Client: What is the starting design, and how does it sit?

Consultant: It is a nanobody against a toxin from Leucobacter insecticola, possibly one domain of it. All structures and binding effects here are computed, not measured.

Client: The target reads: MSPELHPSARKHYRRDRLDDEAVRYAATHIFNSRPLDDEDDPRRWLMVGSDPAGRLLELVMLIFDDGYEIIIHAMKARPQFIEEL
The nanobody, numbered sequentially, reads: QVQLQESGGGLVQPGGSLRLSCAASGFKVRTYLFGWFRQAPGKEREFVAASMSLFGFTNYADSVKGRFTISTDNAKNTVYLQMNSLNSGDTAVYYCAANRSFNRDAYSASQFSYWGQGTQVTVSS

Computed backbone of the complex, before any changes:
Amino acid sequence: MSPELHPSARKHYRRDRLDDEAVRYAATHIFNSRPLDDEDDPRRWLMVGSDPAGRLLELVMLIFDDGYEIIIHAMKARPQFIEEL
Amino acid sequence: QVQLQESGGGLVQPGGSLRLSCAASGFKVRTYLFGWFRQAPGKEREFVAASMSLFGFTNYADSVKGRFTISTDNAKNTVYLQMNSLNSGDTAVYYCAANRSFNRDAYSASQFSYWGQGTQVTVSS
């Protein structure tokens, strides 16, 4: 199942020409991820995935202790963000 | 503290099956990249299989595709390697490995920060 999308994930849609389909597709085609928190069980995860057109998207997903997943950020990935992963 | 402990190795006849377990502590297995590697005497450690449960990702070395299956039990915080149709070329020490960061193209041991001690698998005629 695709993770849920928080309304905040849509804030860059117009600028980057994204929609829910592209973001959900990228969330299932992840190339890289890393935690954003320093804890042993981090909640926030930075991810880079590809949309159906082959664009690389930067996503942030929250993953809760019970396994609930929600995307809170999505935008076109910049090359420097890819290298940071 | 992250720790990995393999178990399930042993002696098996050709064509037989074994299931290896990798019990993890200090983190939840669902969000880490896991790999199984193996090393036969006098050979370099080689990639066998990888998984990232969060993304439904699995990958296998060509030599084990269709015979080996990696899987995860999040409730037991354990990763498994089911090995079927074993042959003498599968004889090795098998290692479980993990990393906080995921890269779907990484198949090298250098991508993994955490390692278990290994479990011996021997396939004998």

Consultant: In CDR1, K28 and R30 form salt bridges with target D65 and E69, while T31 lies against target W45 and I63. In CDR2, L54 meets target I63, and F55 covers target I30, S33 and M47. CDR3 follows a target strand, with F102 and R104 making backbone hydrogen bonds to its S33 and F31.

Client: Do S to R at position 101, N to S at 103 and R to I at 104 improve affinity?

Consultant: Yes, predicted affinity is better, making this the template. S103 hydrogen-bonds to target N32, which asparagine only grazed. I104 keeps the backbone bond to target F31 but loses arginine's bond to I30. R101, like serine, rests against target R34. Individual contributions are unclear.

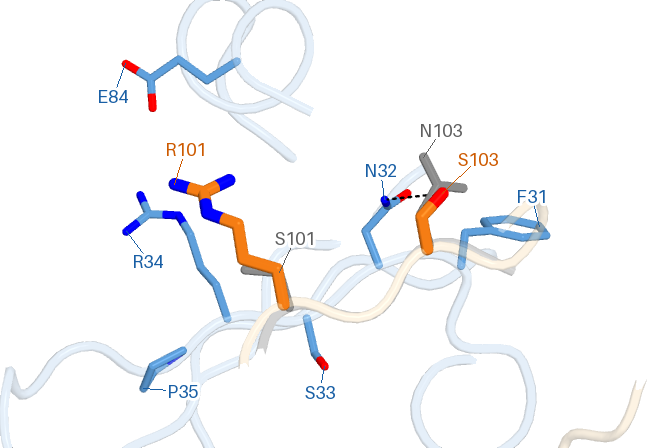
S to R at 101 and N to S at 103 near target N32 and R34, with old side chains gray, new ones orange and target residues blue. In every panel, a dashed line is a polar contact in that particular model; the text counts only contacts that most of the models share.

Client: Is F to I at position 55 affinity-enhancing or affinity-reducing?

Consultant: It is expected to be strongly reducing, with no reliable placement. Isoleucine, branching near the backbone, may fit poorly where the ring covered target I30, S33 and M47.

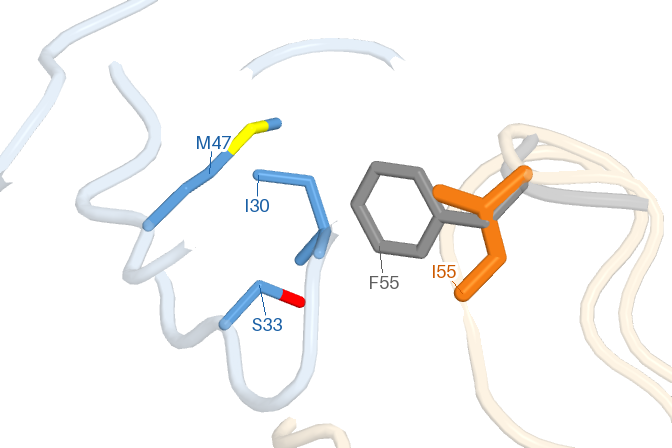
F to I at 55, overlaid on the template's pose, with target I30, S33 and M47.

Client: Does R to S at position 101 help binding?

Consultant: No, modelled binding is worse. Both residues touch target R34, and serine removes a like-charge pairing, so the contacts don't explain arginine's advantage.

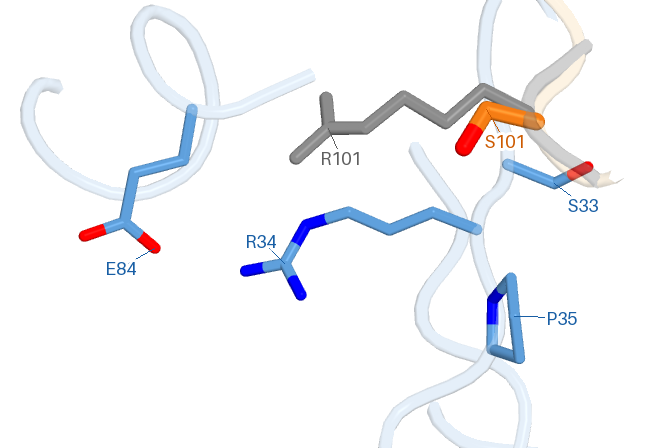
R to S at 101 near target R34 and P35.

Client: Is binding worse or better with Y to A at position 32, S to G at 103 and I to N at 104?

Consultant: Much worse, most likely, and no dependable pose emerges. The substitutions remove side chains that hydrogen-bonded to target D40's backbone and N32, and put a polar group where isoleucine met target F31. Any could be responsible.

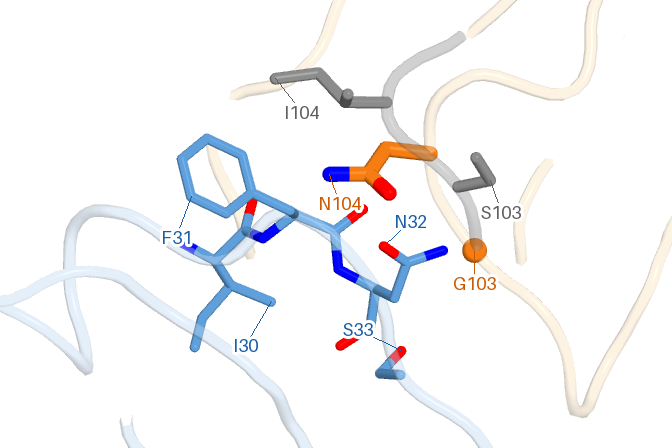
I to N at 104 and S to G at 103, overlaid on the template's pose, with target F31 and N32.

Client: Does R to I at position 100 give better affinity than the template?

Consultant: Yes, computed affinity improves, and this becomes the template. Arginine hydrogen-bonded to the backbone of target D37 and E39; isoleucine keeps contact with target P35 and adds W45. Nonpolar packing apparently outweighs those bonds and the one binder Y32 loses to target D40.

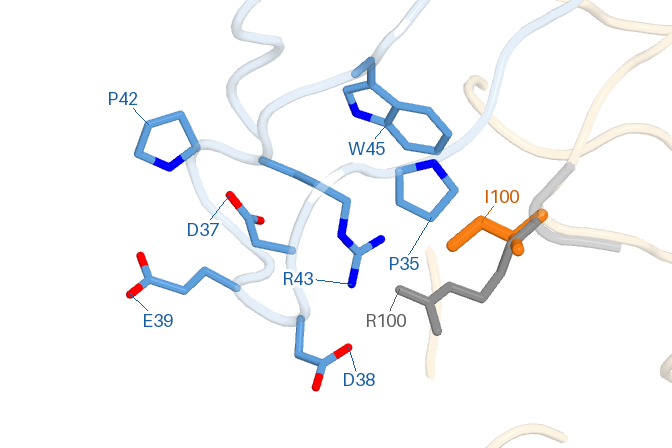
R to I at 100 among target P35, D37, E39 and W45.

Client: Is M to F at position 52 enhancing or reducing?

Consultant: Reducing, by prediction. Methionine had no steady contact and phenylalanine only brushes target S33, which leaves the loss unexplained.

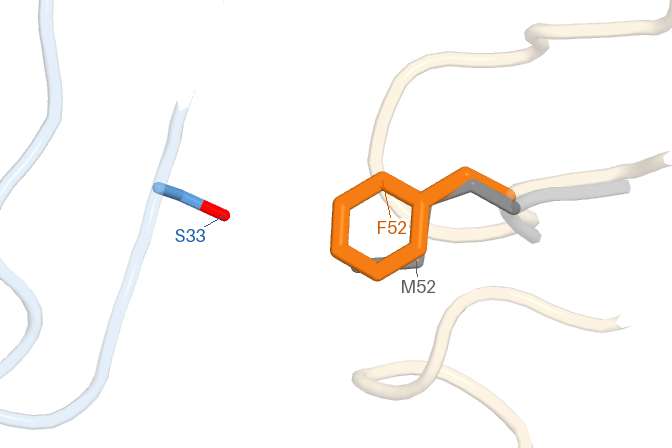
M to F at 52 beside target S33.

Client: Do T to D at position 31, M to F at 52 and F to L at 55 help binding?

Consultant: Yes, predicted binding rises, and all three enter the template. D31 trades contact with target I63 for a salt bridge to R43. F52 now meets target W45, and L55 retains target I30 and M47. Binder K28 gains a salt bridge to target D40, while R30 loses its bridge to E69. Since F52 alone was unfavorable, its partners may compensate or change its fit.

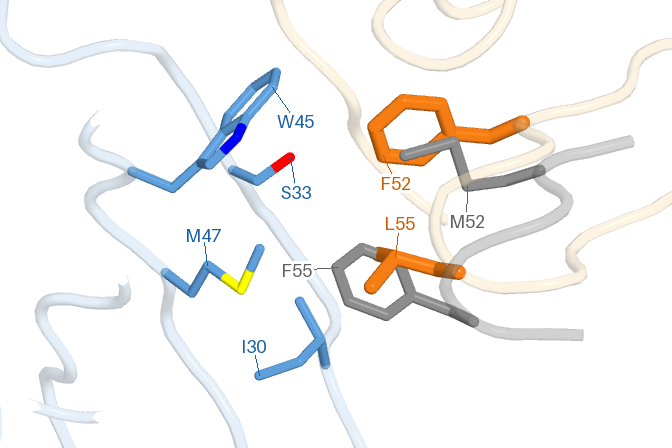
F to L at 55 and M to F at 52 with target I30, W45 and M47.

Client: Worse or better with L to I at position 54, L to F at 55 and F to V at 102?

Consultant: Probably far worse, with the placement uncertain. L54 lay against target W45 and I63, and F102 against target F31 and N32. Phenylalanine worked at 55 earlier, so the beta-branched newcomers are likelier suspects, though neither is isolated.

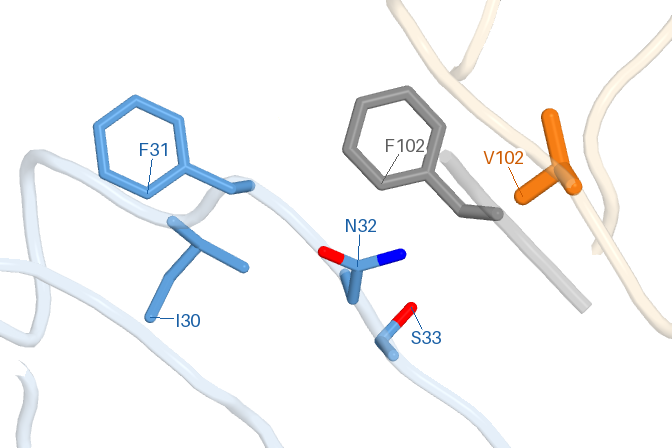
F to V at 102, overlaid on the template's pose, with target F31, N32 and S33.

Client: Do V to F at position 29, L to F at 33 and Y to R at 107 improve affinity?

Consultant: Yes, modelled affinity is better, giving a new template. None touches the target steadily, before or after, so the effect may come through loop shape. Binder I100 gains contact with target R43, while K28 stops packing against D65, and F52 against W45.

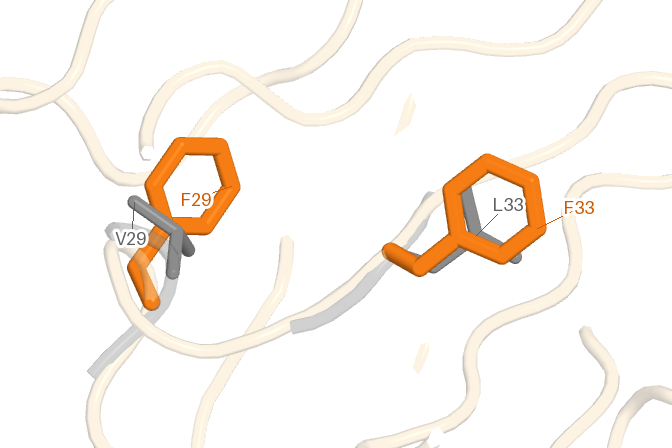
V to F at 29 and L to F at 33, with no target residue close enough to draw.

Client: Are D to G at position 31 and F to L at 102 enhancing or reducing?

Consultant: They are expected to be sharply reducing, leaving no trustworthy pose. Glycine cannot bridge to target R43, and leucine replaces the ring against target I30, F31 and N32. Either loss could matter.

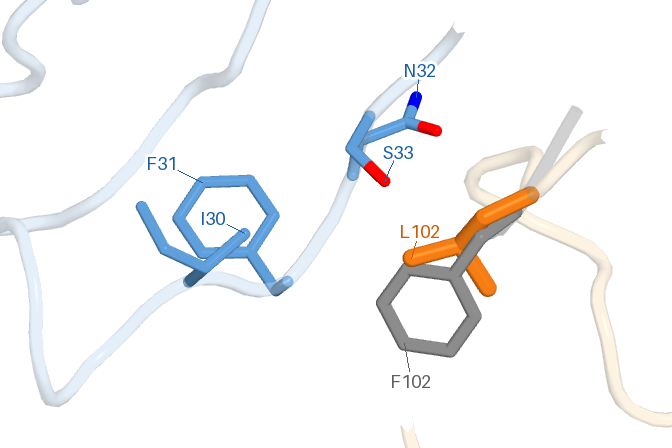
F to L at 102 with target I30, F31, N32 and S33.

Client: Does S to A at position 53 help binding?

Consultant: No, predicted binding stays about the same, as neither side chain steadily touches the target. The template keeps serine.

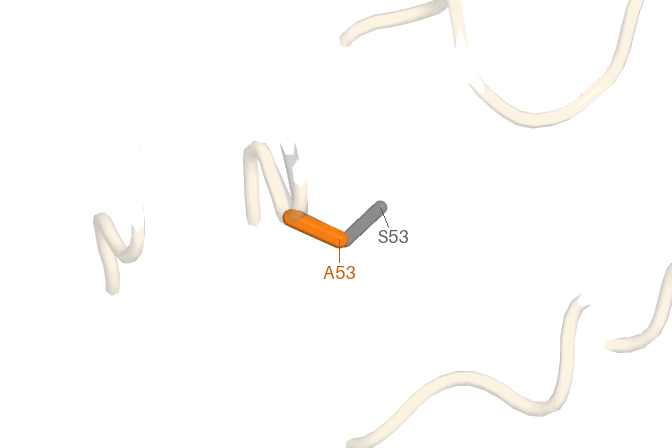
S to A at 53, with no target residue within drawing range.

Client: Worse or better with R to E at position 101, S to D at 103 and I to R at 104?

Consultant: Much worse, most likely, without a convincing pose. The starting design accommodated R104, so I suspect the acids replacing residues that met target R34 and N32. Nearby target E84 might repel them.

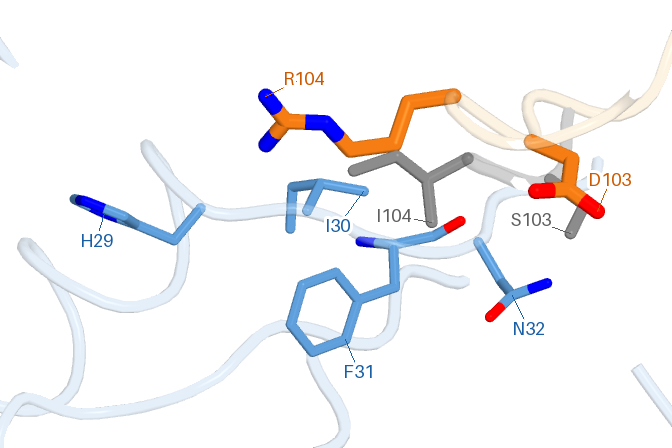
I to R at 104 and S to D at 103, overlaid on the template's pose, with target F31 and N32.

Client: Does N to T at position 99 improve affinity?

Consultant: No, computed affinity is about equal. Neither residue makes lasting target contact, and the template keeps asparagine.

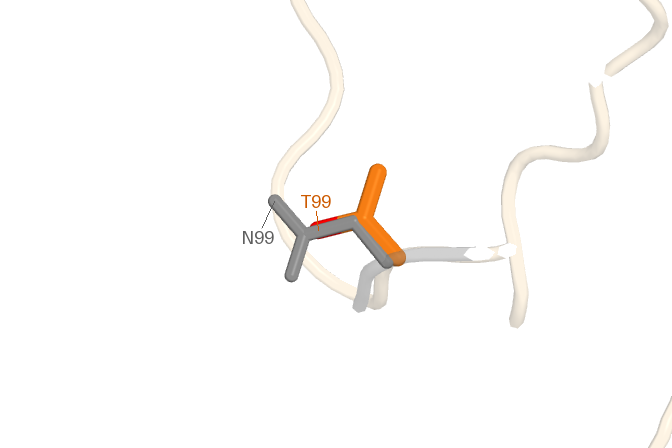
N to T at 99, with no target residue near enough to show.

Client: Are D to F at position 105 and Q to D at 111 enhancing or reducing?

Consultant: They are expected to be enhancing, and join the template. Neither position contacts the target steadily, so the gain seems indirect. Binder R30 gains a hydrogen bond to target I63's backbone, although K28 loses its D40 salt bridge and F102 leaves target I30 and F31.

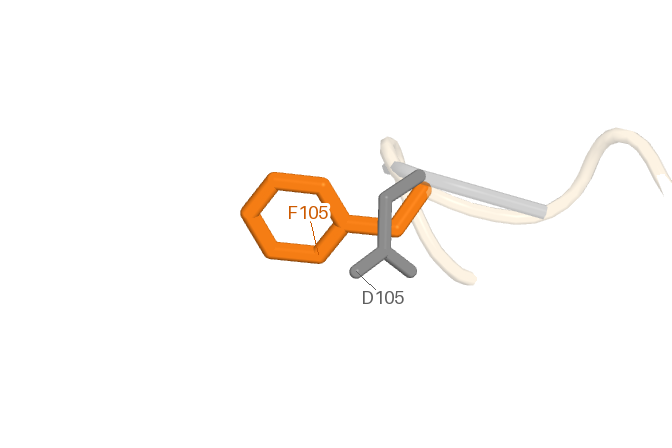
D to F at 105, with no target residue close enough to draw.

Client: Do F to L at position 33, F to M at 52 and I to R at 104 help binding?

Consultant: No, modelled binding falls. Positions 33 and 52 still make little or no contact, and R104 regains its bond to target I30. However, binder L55 loses target M47, I100 loses R43, and R30 loses its I63 bond, which may outweigh contacts regained by K28 and F102.

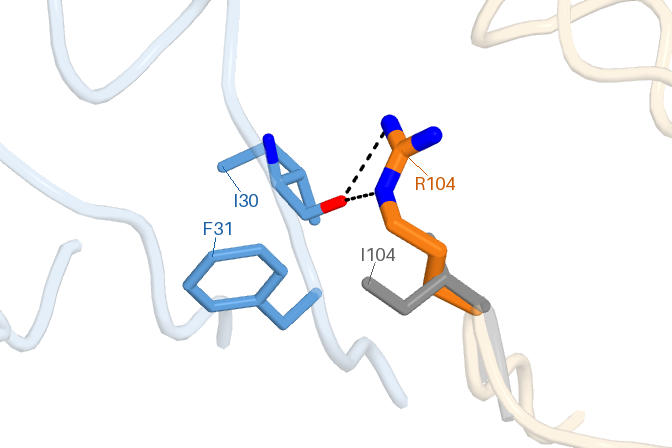
I to R at 104 beside target I30 and F31.

Client: Worse or better with R to Q at position 101 and S to F at 103?

Consultant: Worse, most likely. Q101 still touches target R34, and F103 reaches target L85, where serine only skimmed F31 and N32. Binder F102 regains target I30 and F31, but R30 again loses its I63 bond, and I100 its R43 contact. Either substitution could be responsible.

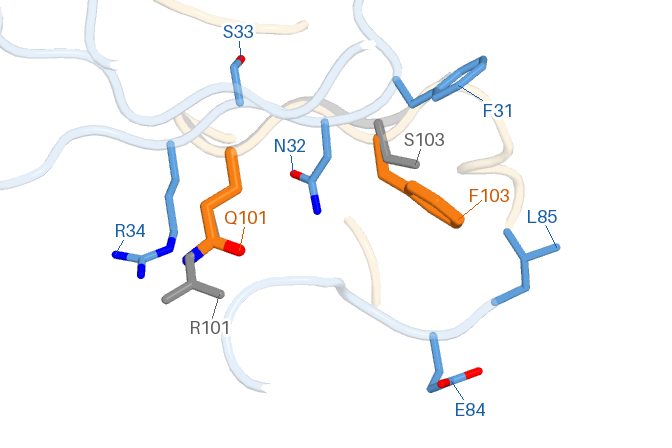
R to Q at 101 and S to F at 103 near target R34 and L85.

Client: Which design is best overall?

Consultant: The template that gained F105 and D111, with a confident modelled interface and far better predicted binding than the start: QVQLQESGGGLVQPGGSLRLSCAASGFKFRDYFFGWFRQAPGKEREFVAASFSLLGFTNYADSVKGRFTISTDNAKNTVYLQMNSLNSGDTAVYYCAANIRFSIFARSASDFSYWGQGTQVTVSS

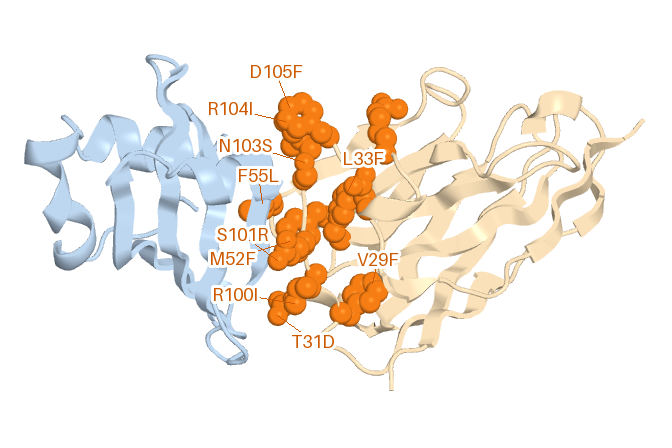
The final complex, with the target pale blue, the binder pale orange and side chains differing from the start as orange spheres.

Client: What does this target want from a binder?

Consultant: The predictions favor nonpolar side chains over target I30, P35, W45, M47 and I63, supplied by binder L54, L55 and I100. Binder F102 and I104 pack along the target strand and hold backbone bonds to its S33 and F31. In CDR1, the favored design pairs basic K28 and R30 with target D65, and acidic D31 with target R43. Arginine is preferred at 101 despite neighboring target R34, alongside a small polar residue at 103.

They disfavor isoleucine at 55 and serine at 101. Smaller side chains at 102 and acids at 101 and 103 also look risky, though those appear only in combination with other substitutions.